The target is a DUF4879 domain-containing protein from Bacillales.

Target sequence: MGSSGYSGGSYGGAGGGAVNKCGDTLIIQIIVNQNQGSIWYNTAVSDDVYINLNKTSILPKIEVLKIDDNTLVGVAPPSYGWVINCIENGWKYQGVILKKEGTEYDPRVTVQLSGVK

Starting binder: SDLEYLVNNLRRLLSYESGYEDELRLVVRLAKRAGLSREVEEEFERMAREKGREDVLEEFRRMMAQ

The two are predicted to dock like this:
Amino acid sequence: MGSSGYSGGSYGGAGGGAVNKCGDTLIIQIIVNQNQGSIWYNTAVSDDVYINLNKTSILPKIEVLKIDDNTLVGVAPPSYGWVINCIENGWKYQGVILKKEGTEYDPRVTVQLSGVK
Amino acid sequence: SDLEYLVNNLRRLLSYESGYEDELRLVVRLAKRAGLSREVEEEFERMAREKGREDVLEEFRRMMAQ
């Protein structure tokens, strides 16, 4: 119990050190699945989003979802694994789609998230 | 899936000329942890060759061999 502070089984933990920046604004270029063409057409700058921690597989994932309909927009890259510890310590994250770039075949979505405890 | 997560992150990295090494190393570590090293390498090889990024593929292979 209580060892869930690892970011994806420690892939974000440099020597087990704690990251105490949970209150910082996060600006994340998320990973959008190439086969989710509907995401390109169903997302817009300023759409409201939130984070869900998904731990159903070996690699935990930070999911970004639209508040309005819970559409899964994408997943934070592994380098944001330290945020998992924040979420497990009670931080909740909400924000907006800040930018949408690229193409429908190679979408690049950036979100801005603020944490509150 | 874990495989899709890792492969999609690698696809994103191929669009950068520099600054990708730390993230690449992290993906390698995660692939090993998840038992997906072979599968990830097969997918990445295809993607890297299609984009002419054999430089990143060679770096990936060096990291995998460690």

Every structure and every effect on binding described here is computed, not measured.

The predicted outcome of D2E+L26Q is a large loss of binding. In the binder's first helix, E2 keeps the aspartate's hydrogen bonds to target S57 and the I58 backbone, its contact with L59 and its salt bridge to K61. It even adds a bond to the L59 backbone. In the second helix, Q26 rests against target P78 and S79 as leucine did. These contacts don't explain the drop, and either mutation could be responsible.

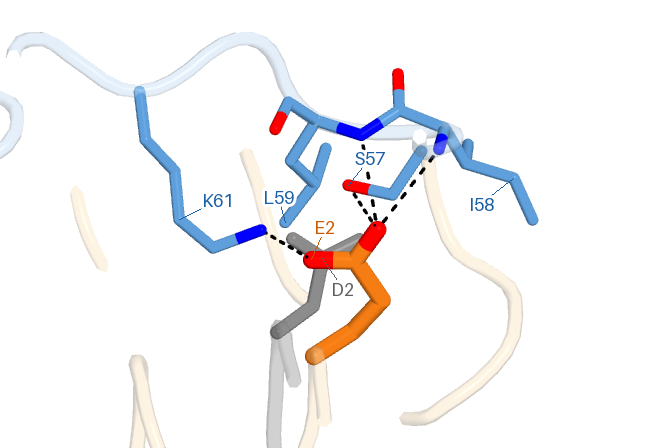
D2E beside target S57, I58, L59 and K61, with the old side chain in gray, the new one in orange and the target's residues in blue. In every panel, a dashed line is a polar contact in that particular model; the text goes by what most predictions agree on, which may be fewer bonds.

For L26Y, predicted binding goes up. The tyrosine lies against the same target residues, P78 and S79, and its broad ring may cover the proline better than leucine does. Elsewhere, binder R12 gains hydrogen bonds to the backbone of target Q29 and I30, and binder Y16 settles against target R108. This mutant becomes the working design.

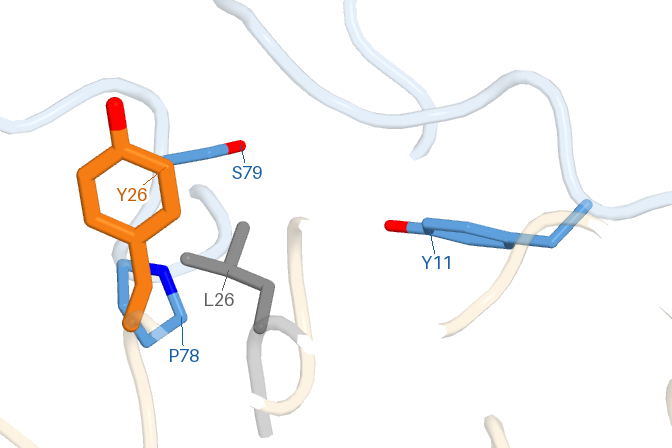
L26Y with target Y11, P78 and S79.

With D2M+R11H, the binder likely ranks far below the working design. The mutant can't be placed reliably on the target, so only the old contacts offer clues. Binder R11 merely grazed target Q34, while D2 was tied to the target's S57–L59 loop and K61. Methionine has no carboxylate for those bonds, which makes it the likelier cause, though the two mutations aren't separated.

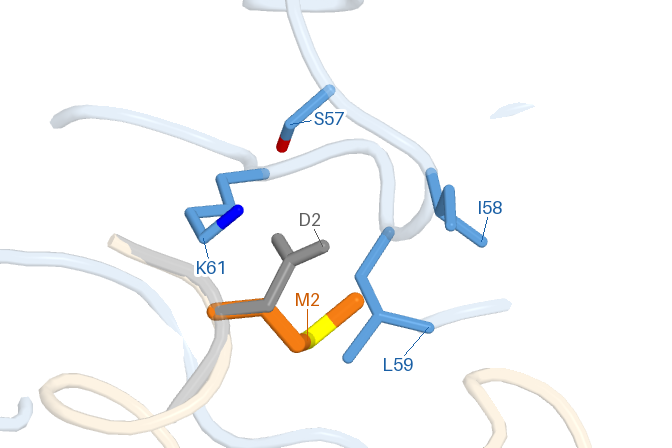
D2M laid onto the earlier pose, near target S57, I58, L59 and K61.

D2Q+S15Y brings a large predicted loss of binding, again without a trustworthy complex. Glutamine can form hydrogen bonds but lacks the charge for a salt bridge to target K61. Binder S15, in the first helix, had a hydrogen bond to target R108, and a bulky tyrosine may not fit there. Either change could matter.

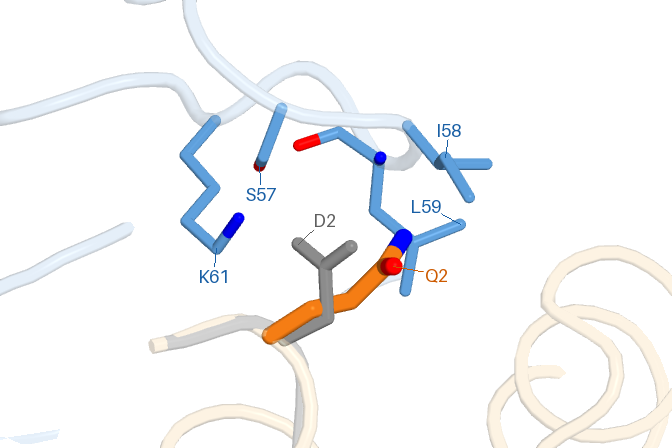
D2Q laid onto the earlier pose, near target S57, I58, L59 and K61.

For Y5E, predicted binding falls steeply, and the binder's placement becomes uncertain. From the first helix, Y5 nestled among target I31, K61, V75 and P78 and formed a hydrogen bond to the A76 backbone. That largely nonpolar pocket probably suits a ring with a polar tip much better than a charged glutamate, even with a lysine nearby.

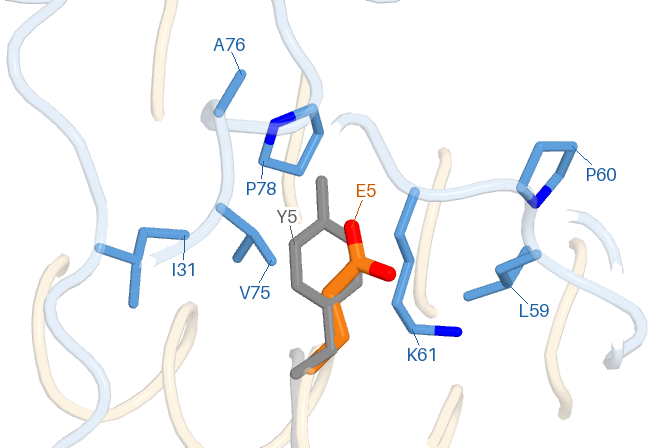
Y5E laid onto the earlier pose, among target I31, K61, V75, A76 and P78.

With E23D, the binder is expected to rank well below the working design. E23, in the second helix, formed hydrogen bonds to target Y11 and to both the side chain and backbone of S79, while leaning on Y11, P77 and S79. Aspartate keeps only a bond to S79. The binder moves, and its D2 and R12 lose hydrogen bonds too. The charge is unchanged, so the missing carbon's worth of reach seems to be what counts.

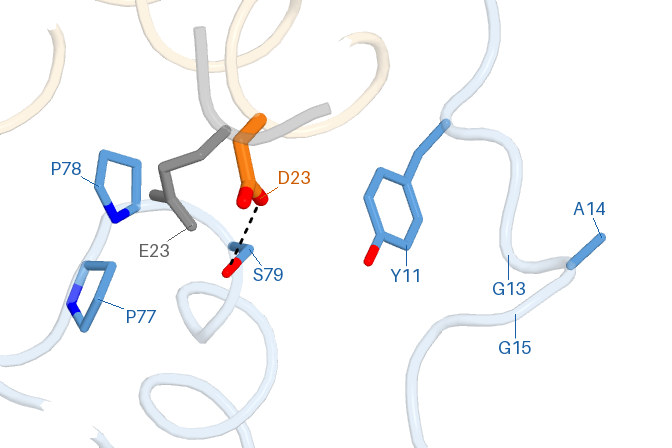
E23D with target Y11, P77, P78 and S79.

The modelled outcome of L13I+R33L is a large loss of binding. Binder L13, in the first helix, sat against target Y11, a contact isoleucine fails to hold. Binder position 33, in the second helix, only brushes target I58 and L59 with either side chain. The binder repositions, and its R12 trades hydrogen bonds to target Y11, Q29 and I30 for contact with P77. The changed shape at position 13 is a plausible cause, but R33L can't be excluded.

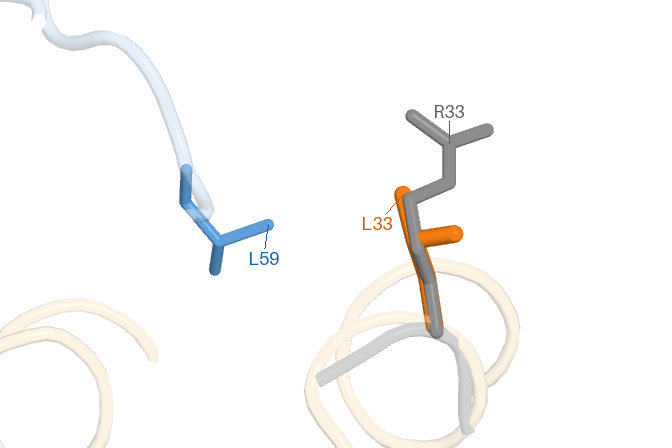
R33L near target L59, with the old binder laid onto the new pose.

For Y16M, predicted binding goes down. From the loop between the binder's helices, Y16 lay against target S10, Y11 and R108 and formed hydrogen bonds to Q29 and R108. Methionine, with neither ring nor hydroxyl, finds no lasting partner. The binder shifts, bringing its N8 against target N33 but breaking bonds from its E4 and R12.

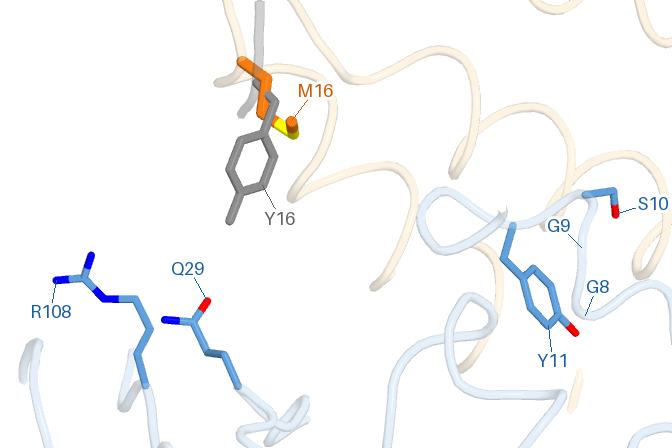
Y16M with target S10, Y11, Q29 and R108.

With Y16M+E23D, the binder likely falls far behind the working design. M16 again has no stable hold on the target, and D23 now only skims target S79. Each mutation was unfavorable alone, and together they remove the grip that both positions had on target Y11.

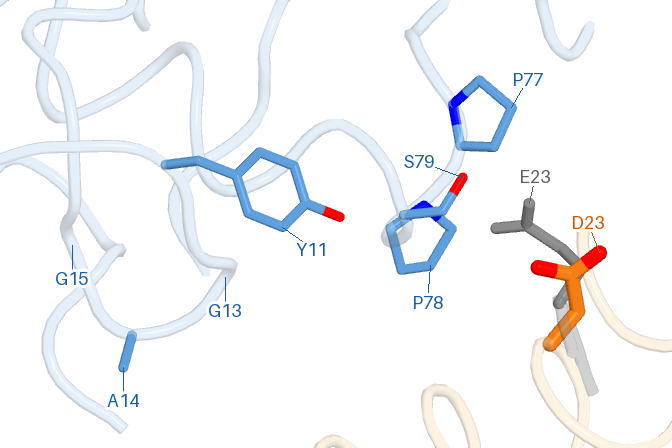
E23D with target Y11, P77, P78 and S79.

G19V results in a predicted loss of binding. This glycine in the binder's loop had only a glancing contact with target S10 and Y11, and valine keeps no consistent one. The binder moves, and its R12 loses the hydrogen bonds to target Y11, Q29 and I30. Glycine allows backbone angles that valine resists, so the loop's shape may be at stake.

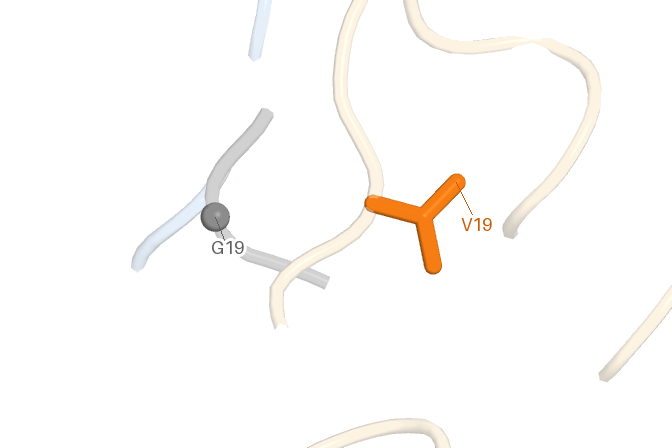
G19V, with the old binder laid onto the new pose and no target residue close enough to draw.

For E4N+Y26I, predicted binding moves downward. In the first helix, binder E4 had a hydrogen bond to target N35, whereas asparagine just reaches target N33. Binder I26 still meets target P78 and S79, but the binder sits differently. Its N8 gains a bond to target N33 while its R12 loses its hydrogen bonds. The result fits a preference for tyrosine at 26, though E4N may contribute.

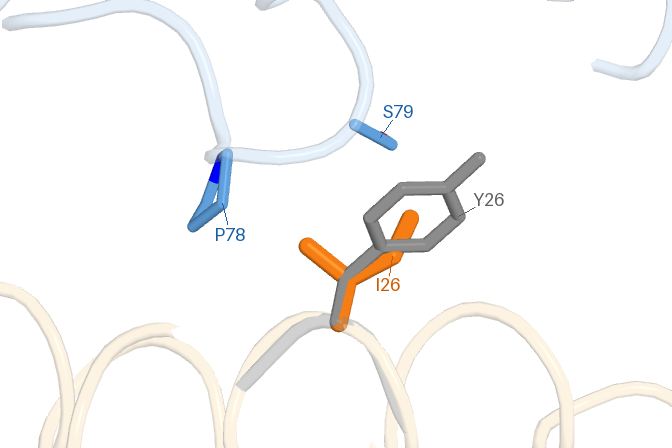
Y26I by target P78 and S79, with the old binder laid onto the new pose.

With N8Y, the binder probably ranks below the working design. In the first helix, N8 hardly met target I31, and tyrosine makes a real contact with target N33. But binder E4 loses its bond to target N35, and binder Y16 loses its bond to Q29 and its close fit against R108. The new contact apparently costs more than it brings.

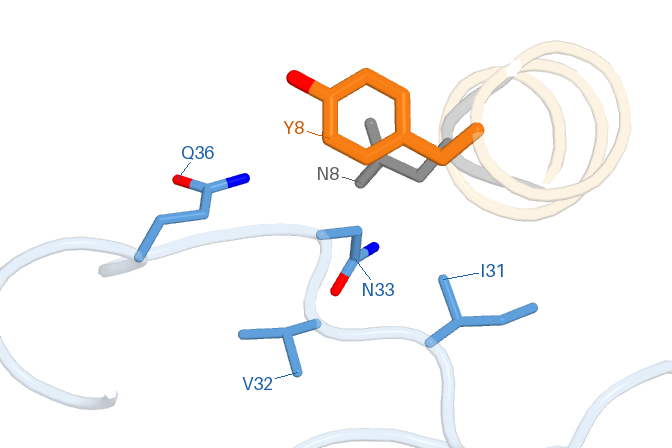
N8Y with target I31, V32, N33 and Q36.

The computed outcome of E23G+Y26K is a large loss of binding. Glycine gives up all of E23's contacts with target Y11, P77 and S79, while K26 still lies along target P78 and S79. The binder is displaced, and its E4 and R12 lose hydrogen bonds. Given E23D, removing the glutamate could be enough, but the lysine's share is unknown.

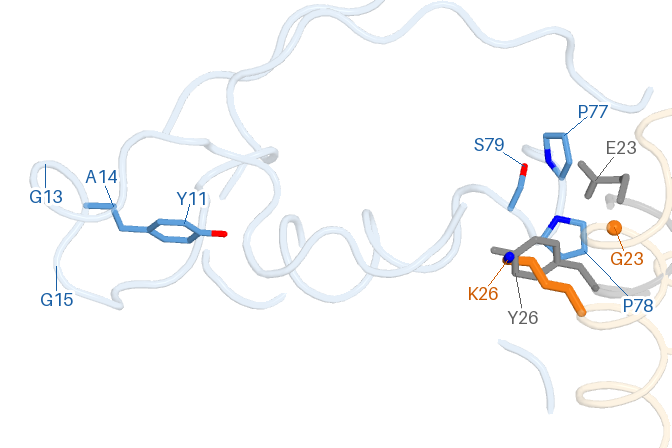
E23G+Y26K with target Y11, P77, P78 and S79.

For A34V, predicted binding drops sharply, and no dependable complex emerges. Binder A34, in the second helix, sat against target L59, as do binder L6 and L30. Valine is also nonpolar, so the likely trouble is a branched side chain in a space sized for a methyl group.

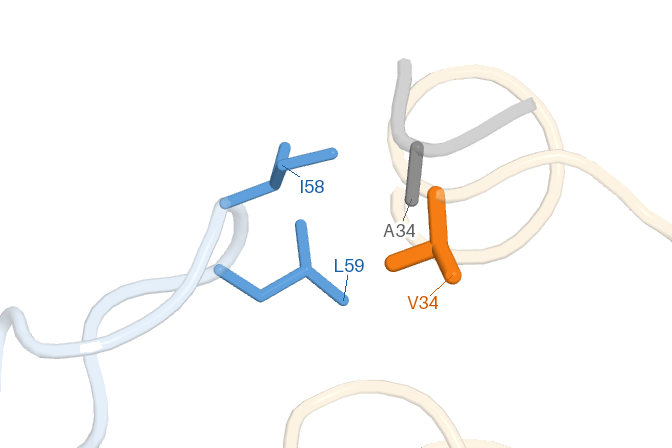
A34V laid onto the earlier pose, beside target I58 and L59.

With L13A, the binder is predicted to rank far below the working design. Alanine loses the contact with target Y11, the binder slips, and its R12 lets go of target Y11, Q29 and I30. Isoleucine lost the same contact, which suggests that leucine's particular length and shape help hold Y11 in place.

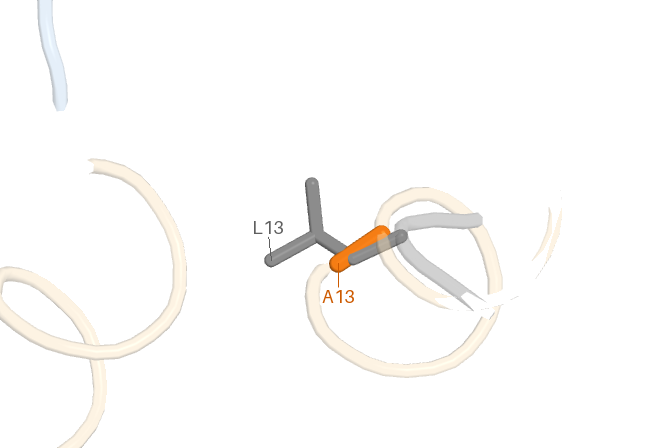
L13A, with the old binder laid onto the new pose and no target residue close enough to draw.

The predicted outcome of N9T+R12F is a gain in binding. Both sit in the first helix. N9 touched target I31, and T9 touches both I31 and P78. F12 replaces the arginine's hydrogen bonds to target Y11, Q29 and I30 with nonpolar contact against Y11 and I31. Binder E4 loses its bond to target N35, and binder Y5 its contact with I31. This patch may prefer hydrophobic cover to polar groups, though neither mutation can be credited alone. Both are carried forward.

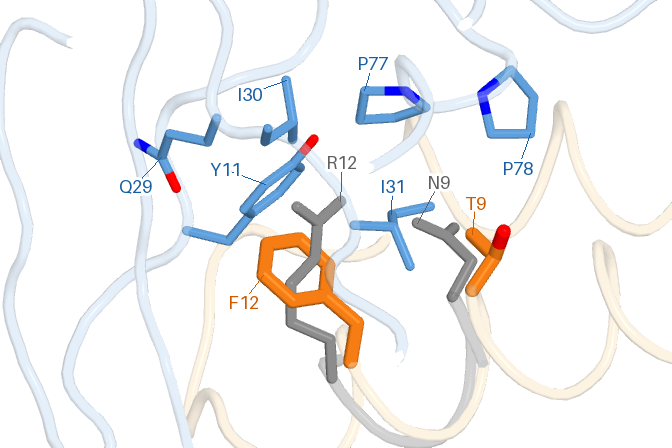
N9T+R12F with target Y11, Q29, I30, I31, P77 and P78.

The best design overall is therefore L26Y+N9T+R12F, which has a confidently modelled interface and is predicted to bind better than the start.

Final binder: SDLEYLVNTLRFLLSYESGYEDELRYVVRLAKRAGLSREVEEEFERMAREKGREDVLEEFRRMMAQ

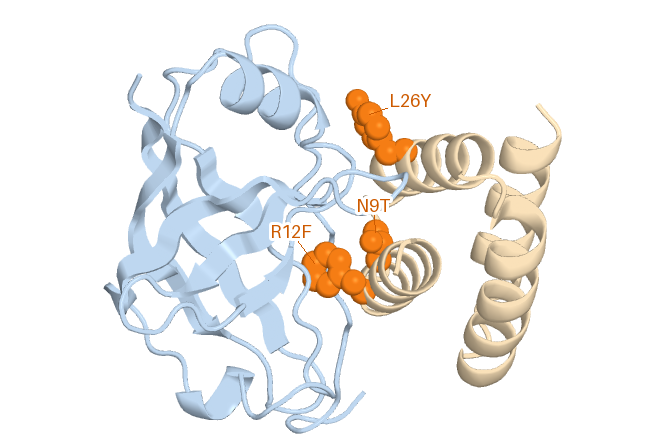
The final complex, with the target in pale blue, the binder in pale orange and the side chains that differ from the start as orange spheres.

The predictions favor a binder that covers the target's nonpolar patches with well-fitted side chains. That means tyrosine at binder position 5 in the pocket by target V75 and P78, tyrosine at 26 over P78 and S79, and leucine at 13 against Y11. Threonine at 9 and phenylalanine at 12, as a pair, cover target I31. Around target L59, binder L6 and L30 supply nonpolar contact, and position 34 favors a small alanine.

The favored polar anchors are glutamate at 23, long enough to bridge target Y11 and S79, and tyrosine at 16, reaching Q29 and R108. Aspartate at 2 appears to suit target S57–L59 and K61, although it was only changed alongside other mutations. The binder's loop does better with glycine at 19, and in the final design its E17 and S18 form backbone hydrogen bonds with the target's G9–Y11 stretch.

The predictions argue against glutamate at 5, shorter side chains at 13 or 23, losing the tyrosine at 16, and added bulk at 8, 19 or 34. Even swaps as mild as glutamate to aspartate or alanine to valine can carry a large predicted cost against this target.